A protein surface on which nonpolar side chains lie among charged ones poses a double chemical problem: a binder must cover the former without stripping water from the latter and leaving them unpaired. The site examined here, on a bacterial NifU family Fe-S cluster assembly protein of the SUF system, was of this kind. All structures and binding outcomes were computed predictions, and none was measured experimentally.

Target sequence: MNDIRELYQDMILDHSRSPRNYGPLDRENHSAQGHNPLCGDDVSIHIYRNSAGVIEEITFEGSGCAISTASASILTGVLKGRLEEDVRLIFSSFRKMVADDGEVPSGEGLGKLAVFSGVRQYPARIKCATLCWHTLIQALDGKMEEVSTE

Starting minibinder, 93 residues: PPSARVLSARALRLGEGLKQKLRQVRARVAREGRMSSADRKALLRMALRFYDAVDDARDAAVREGKPFSADVERAVDEVDRLLLELAEELPRQ

In silico complex, binder last:
Amino acid sequence: MNDIRELYQDMILDHSRSPRNYGPLDRENHSAQGHNPLCGDDVSIHIYRNSAGVIEEITFEGSGCAISTASASILTGVLKGRLEEDVRLIFSSFRKMVADDGEVPSGEGLGKLAVFSGVRQYPARIKCATLCWHTLIQALDGKMEEVSTE
Amino acid sequence: PPSARVLSARALRLGEGLKQKLRQVRARVAREGRMSSADRKALLRMALRFYDAVDDARDAAVREGKPFSADVERAVDEVDRLLLELAEELPRQ
Repeated sequence: MNDIRELYQDMILDHSRSPRNYGPLDRENHSAQGHNPLCGDDVSIHIYRNSAGVIEEITFEGSGCAISTASASILTGVLKGRLEEDVRLIFSSFRKMVADDGEVPSGEGLGKLAVFSGVRQYPARIKCATLCWHTLIQALDGKMEEVSTE
Repeated sequence: PPSARVLSARALRLGEGLKQKLRQVRARVAREGRMSSADRKALLRMALRFYDAVDDARDAAVREGKPFSADVERAVDEVDRLLLELAEELPRQ
């Protein structure tokens, strides 16, 4: 096993066991819920986006595998203070890393998210890593729209 | 609760220590061709402490209604770059 991959795996484990930004958000003005029926992962994303379009506060709740929990924990830390448009660019880069050839482009804003570079070797784990991102985009696109499709 | 100024200063100090450790580890990797278990564990502890301190500083800036420190943002960018460069220098197996 490559030495940097072991460092990345340990960082994922830390975030799964001690998730950051976990809990409800009293000030939220956007939220959504996501569910992965194949593995049973659940995530809720809670956002306060200010009038300038900046994600000032973001938290998550949920139950799921180590990778889904770690992904949400790292995601919420990386996105604080960013504009919504930057979020979509970061997600596009993240998805390429976990689903495509796995090369992280130079100068990209992935930073700590690079710990997930090994996930592409396990196609079932790609859904775990991306659930929180899809839930976040749904929260930003609407109000409480992930609620059931009654 | 500590102020955003105090927490930013802490994050900067932790960032300086981590950057120095990353440079030392890169030098050892250049000589030895791999990263030792001791260096990996030290980098893990220092990286997690640094990123948590950054989050604390950002949270304090939000609580105080102040912009987040540009110096801390630059420290994060530099740590991220050094980690990626270390990953590129290690053998892929």

In the starting model, the binder's second helix laid L44, L48 and Y51 along target L7 and M11, while its R40, D52 and D59 formed salt bridges. The third helix covered target I4. A script chose the substitutions, each applied to the best design so far, termed the parent sequence.

## Variant 1: D52Y

In the D52Y variant, the predicted bond with the target was far weaker than in the parent sequence. Binder D52, in helix 2, had formed a salt bridge with target R20, whereas the variant could not be placed reliably. A bulky, neutral tyrosine probably could not replace that charge pairing.

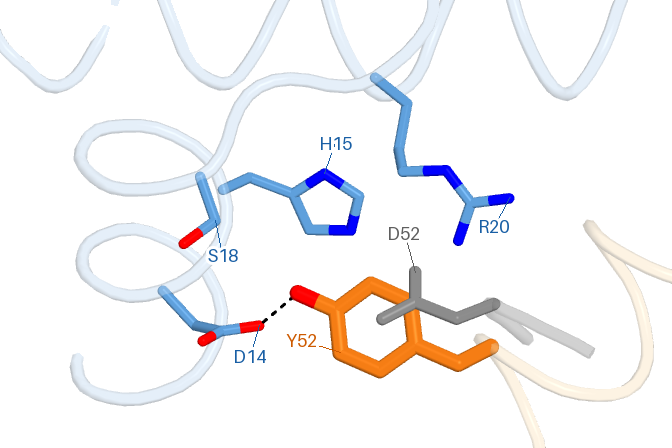
D52Y, with the old side chain in gray, the new in orange and target D14, H15, S18 and R20 in blue. The close-ups each come from a single predicted structure, whose polar contacts are dashed; the text follows the consensus of the predictions, so the two can differ.

## Variant 2: L44M

Binding was modelled for L44M, which hurt it. Binder L44 had rested against target L7, D10 and M11, and with methionine no dependable complex emerged. Both residues are hydrophobic, so leucine's branched shape may have mattered.

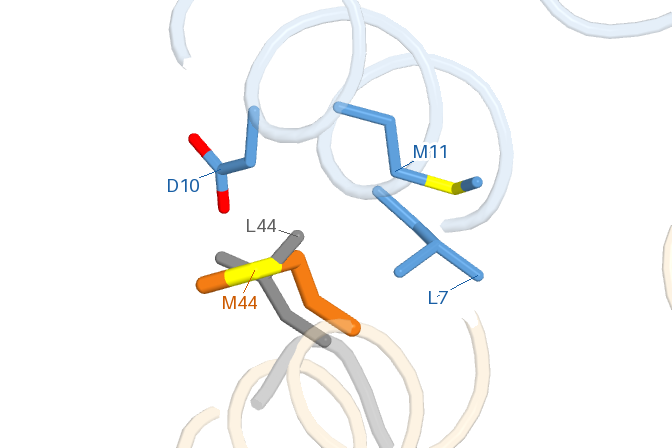
L44M beside target L7, D10 and M11.

## Variant 3: L48H/V62H

With L48H/V62H, the predicted interaction was severely undermined. In helix 2, binder L48 had contacted target M11 and D14, and binder V62 target E57. The variant's position was uncertain, and the loss could not be assigned to either polar histidine alone.

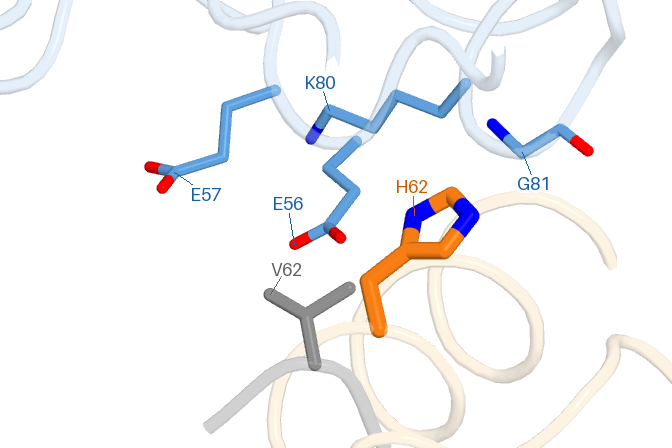
V62H near target E56, E57, K80 and G81.

## Variant 4: R40P

For R40P, predicted affinity diminished relative to the parent sequence. Binder R40 had lain against target L7 and formed salt bridges with target E6 and D10. The variant gave no trustworthy arrangement, plausibly because proline removed the charge and could distort helix 2.

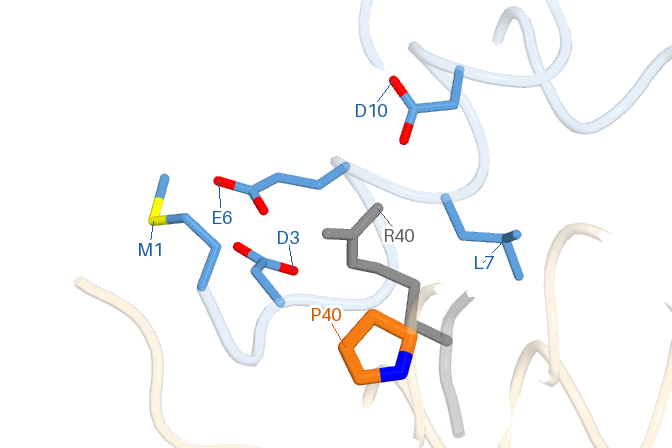
R40P with target M1, D3, E6, L7 and D10.

## Variant 5: A87G

The A87G variant was predicted to bind far more weakly than the parent sequence. Binder A87, in helix 3, had touched target I4, and the variant's placement was unresolved. Glycine removed the contacting methyl group and may also have loosened the helix.

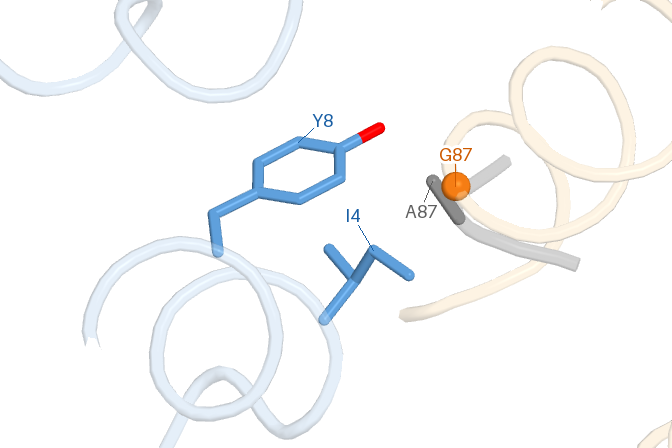
A87G near target I4 and Y8.

## Variant 6: L48P

When L48P was evaluated, it hurt predicted binding. The binder leucine had met target M11 and D14, but no credible binding geometry was found with proline. Lacking an amide hydrogen, proline probably disrupted the middle of helix 2.

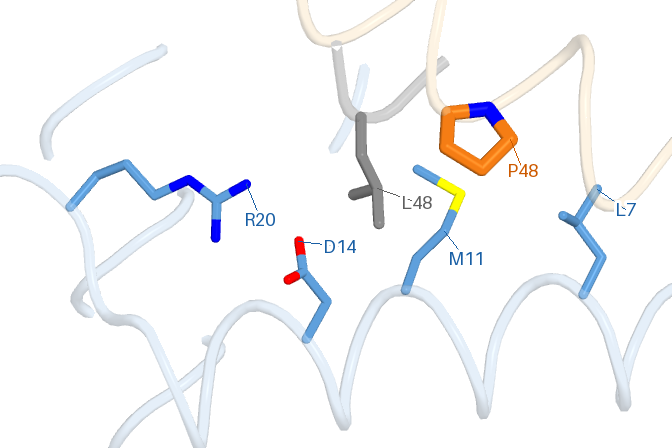
L48P with target L7, M11, D14 and R20.

## Variant 7: L84A

Owing to L84A, the modelled interaction was greatly reinforced, and this variant became the parent sequence. Binder L84, in helix 3, had only grazed target Y8 and A114, and alanine made no persistent contact. Elsewhere, binder D55 gained a salt bridge with target K112, suggesting that reduced bulk let the helices settle more favorably.

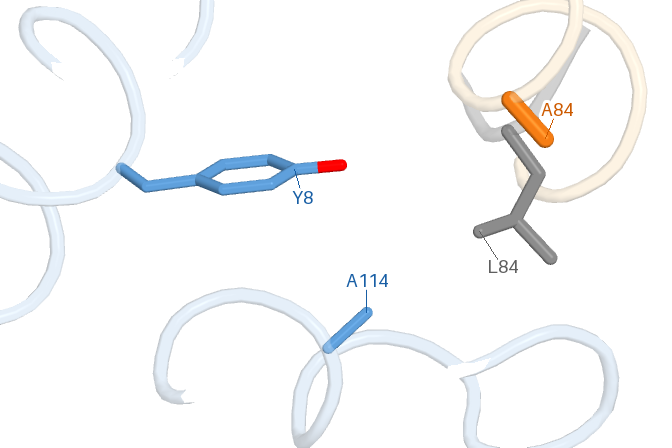
L84A near target Y8 and A114.

## Variant 8: P91K

Predicted affinity improved markedly with P91K, which was carried forward. Binder P91, at the end of helix 3, had brushed target N2. Lysine found no lasting partner, but target N2 gained a hydrogen bond from the backbone of binder G33 and a contact with binder L90. Removing proline may have regularized the helix end.

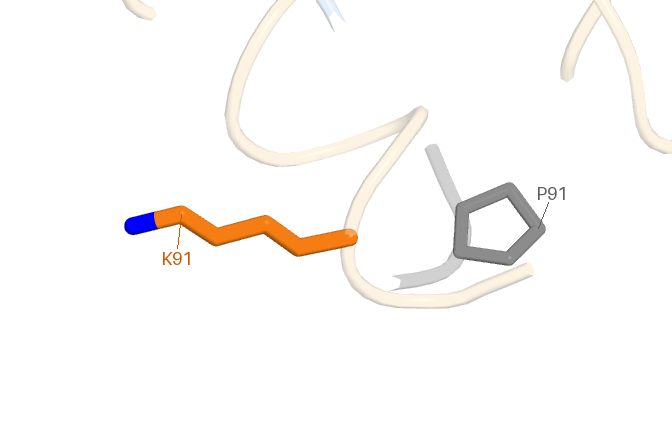
P91K, with no target residue near enough to be drawn.

## Variant 9: Y51N

In the Y51N variant, the computed bond was about as strong as in the parent sequence, which was kept. Binder Y51 had contacted target M11 and K112, whereas asparagine reached only K112. The aromatic ring therefore seemed dispensable in this background.

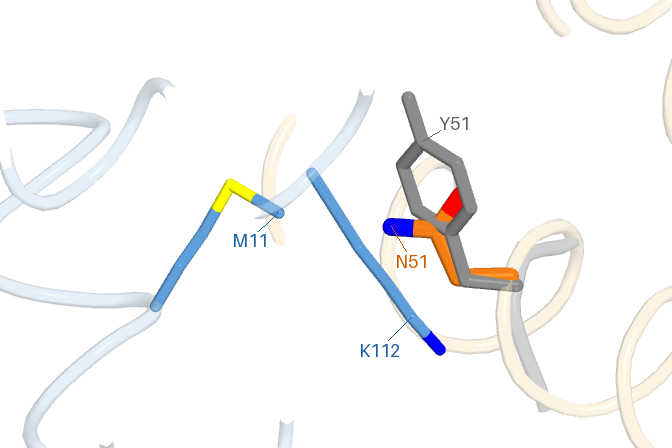
Y51N beside target M11 and K112.

## Variant 10: L44H

Binding was computed for L44H, which impaired it severely. The binder histidine retained leucine's contacts with target D10 and M11 and hydrogen-bonded to the D10 backbone, but lost target L7. The new bond apparently did not repay the loss of leucine's nonpolar fit.

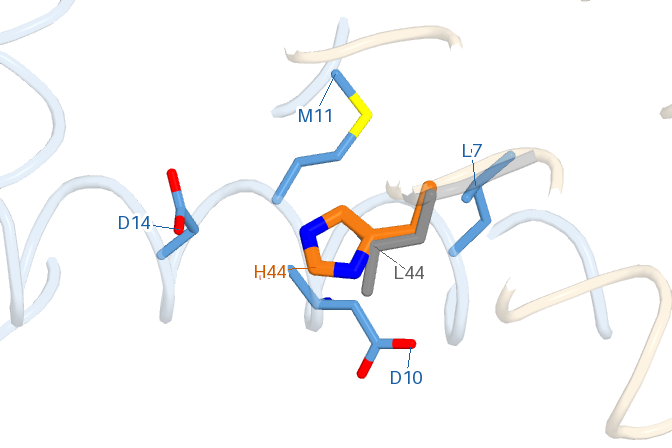
L44H with target L7, D10, M11 and D14.

## Variant 11: L48F/D55F

L48F/D55F greatly undermined the predicted interaction. Binder L48 had touched target D14, while binder D55 had met target G77 and paired with target K112. The variant could not be positioned with confidence, and either the added bulk or the lost charge could have been responsible.

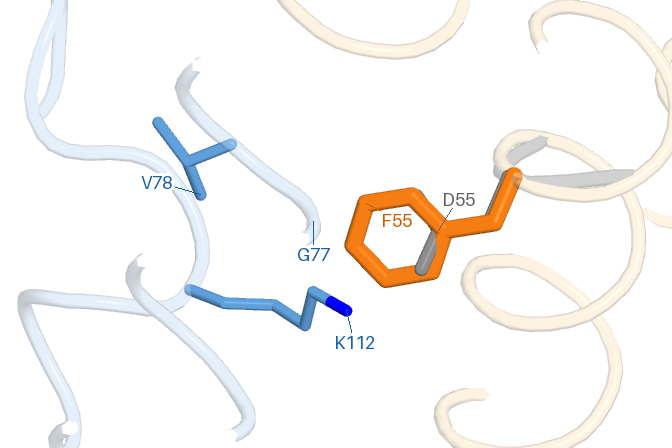
D55F, with the variant superimposed on the earlier design's pose, near target G77, V78 and K112.

## Variant 12: D55N

With D55N, predicted affinity was roughly retained, and the parent sequence stayed unchanged. Asparagine exchanged the contact with target G77 and the salt bridge with target K112 for a hydrogen bond to target K80. Binder R58 gained a hydrogen bond to the K80 backbone and binder V62 met target E57, while binder D59 ceased to rest against K80. These changes appeared to balance.

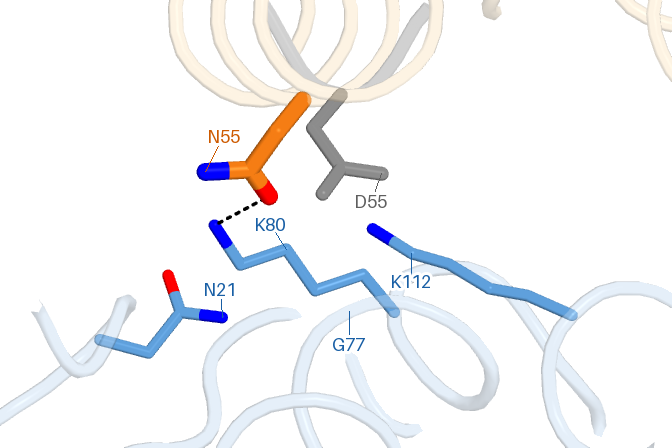
D55N among target N21, G77, K80 and K112.

## Variant 13: L43M/L44N

In the L43M/L44N variant, the modelled bond was far weaker than in the parent sequence. Binder M43 touched target L7, as leucine had. Binder N44 kept target L7 and D10 and hydrogen-bonded to the L7 backbone, but lost target M11. Earlier variants cast suspicion on position 44, although neither substitution was isolated.

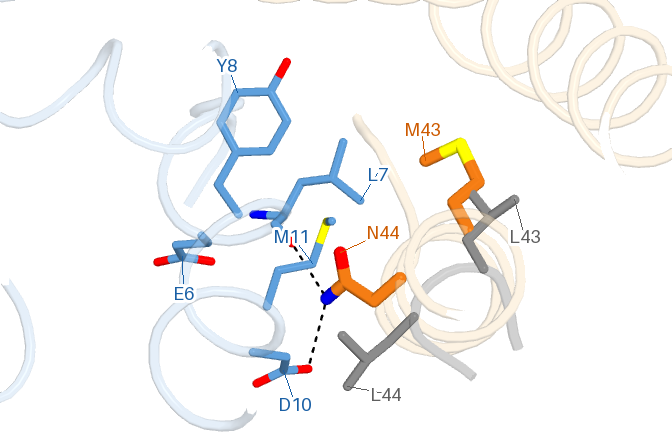
L43M/L44N against target E6, L7, Y8, D10 and M11.

## Variant 14: A47L/D80G

Evaluated together, A47L/D80G helped predicted binding, and both entered the parent sequence. In helix 2, binder A47 had scarcely reached target M11, whereas leucine engaged both L7 and M11. In helix 3, glycine gave up binder D80's contact with target G111. Fuller hydrophobic coverage was a plausible cause, but the two effects could not be separated.

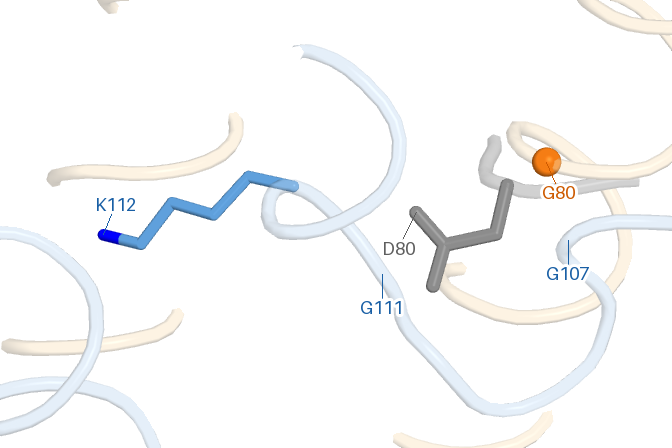
D80G near target G107, G111 and K112.

## Variant 15: R26I

R26I left the predicted interaction essentially undisturbed and was not retained. Neither residue at this helix 1 position maintained contact with the target. The backbone of binder L90 gained a hydrogen bond to target N2, without evident benefit.

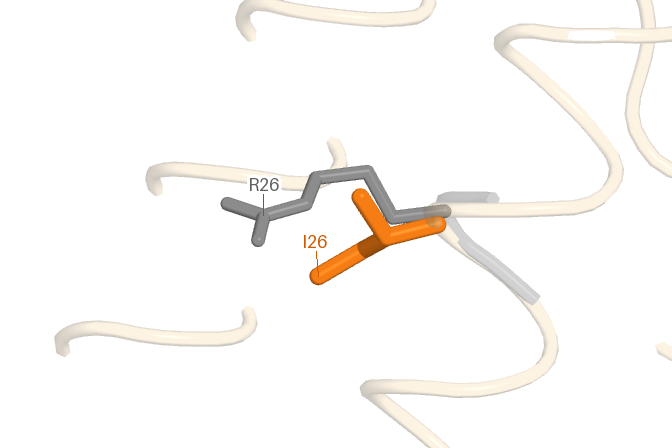
R26I, with no target residue close enough to be shown.

## Variant 16: L43Y

For L43Y, predicted affinity fell far below that of the parent sequence. Like leucine, tyrosine touched target L7, but binder R40 and L47 lost that residue, and binder R58 lost its hydrogen bond to the target G77 backbone. The larger ring may have displaced helix 2.

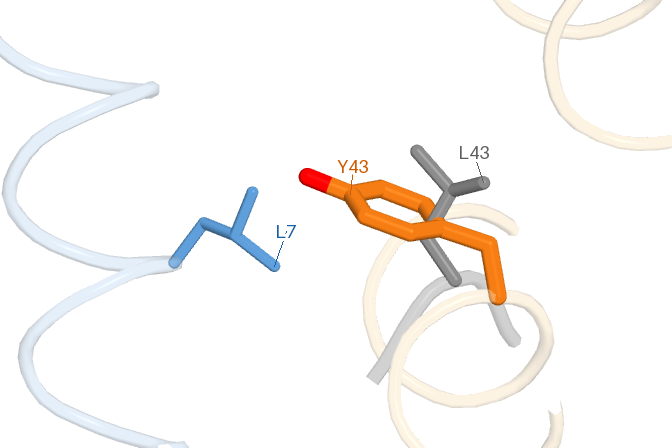
L43Y beside target L7.

## Variant 17: L48F

In the L48F variant, the expected bond was much weaker than in the parent sequence. Phenylalanine added target M11 to leucine's contact with target D14, but binder R40 no longer lay against target E6 and L7, and binder L43 also lost L7. The ring probably pushed neighboring turns out of position, and may likewise have contributed to the L48F/D55F result.

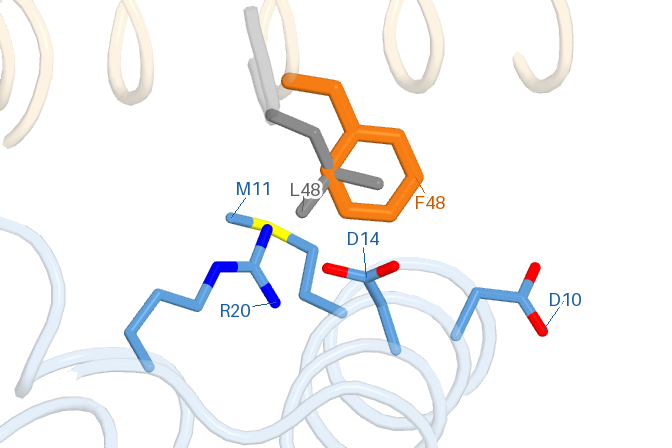
L48F with target D10, M11, D14 and R20.

## The final design and its interface

The best design overall carried A47L/D80G/L84A/P91K and was predicted to bind far better than the starting sequence.

Final sequence: PPSARVLSARALRLGEGLKQKLRQVRARVAREGRMSSADRKALLRMLLRFYDAVDDARDAAVREGKPFSADVERAVDEVGRLLAELAEELKRQ

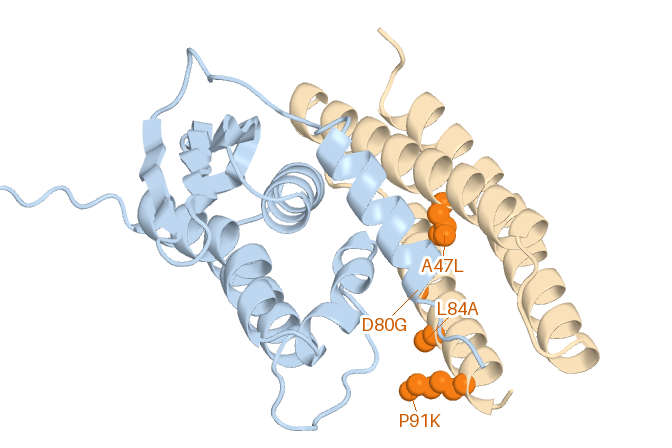
The final complex, with the target in pale blue, the binder in pale orange and side chains that differ from the start as orange spheres.

The largest predicted gains came from L84A and P91K, in helix 3, although neither new side chain held a steady contact with the target. Peripheral positions thus appeared to influence how the rest of the binder was seated.

At the center of the interface, the predictions favored leucines at binder positions 43, 44 and 47, covering target L7 and M11, and at 48, beside target D14. Binder L86, A87 and L90 supplied a second nonpolar patch around target I4. Complementary charges lined the site: binder R40 with target E6 and D10, and binder D52 with target R20, were supported by substitution, while binder D59 with target K80 and binder E73 with target R82 went untested. Positions 51 and 55 were more permissive, each accepting asparagine.

The predictions disfavored aromatic rings at binder positions 43, 48 and 52, every replacement tried for L44, proline within helix 2, and glycine at 87. They favored instead intact helices presenting closely fitted aliphatic side chains, bordered by charges opposite to those of the target.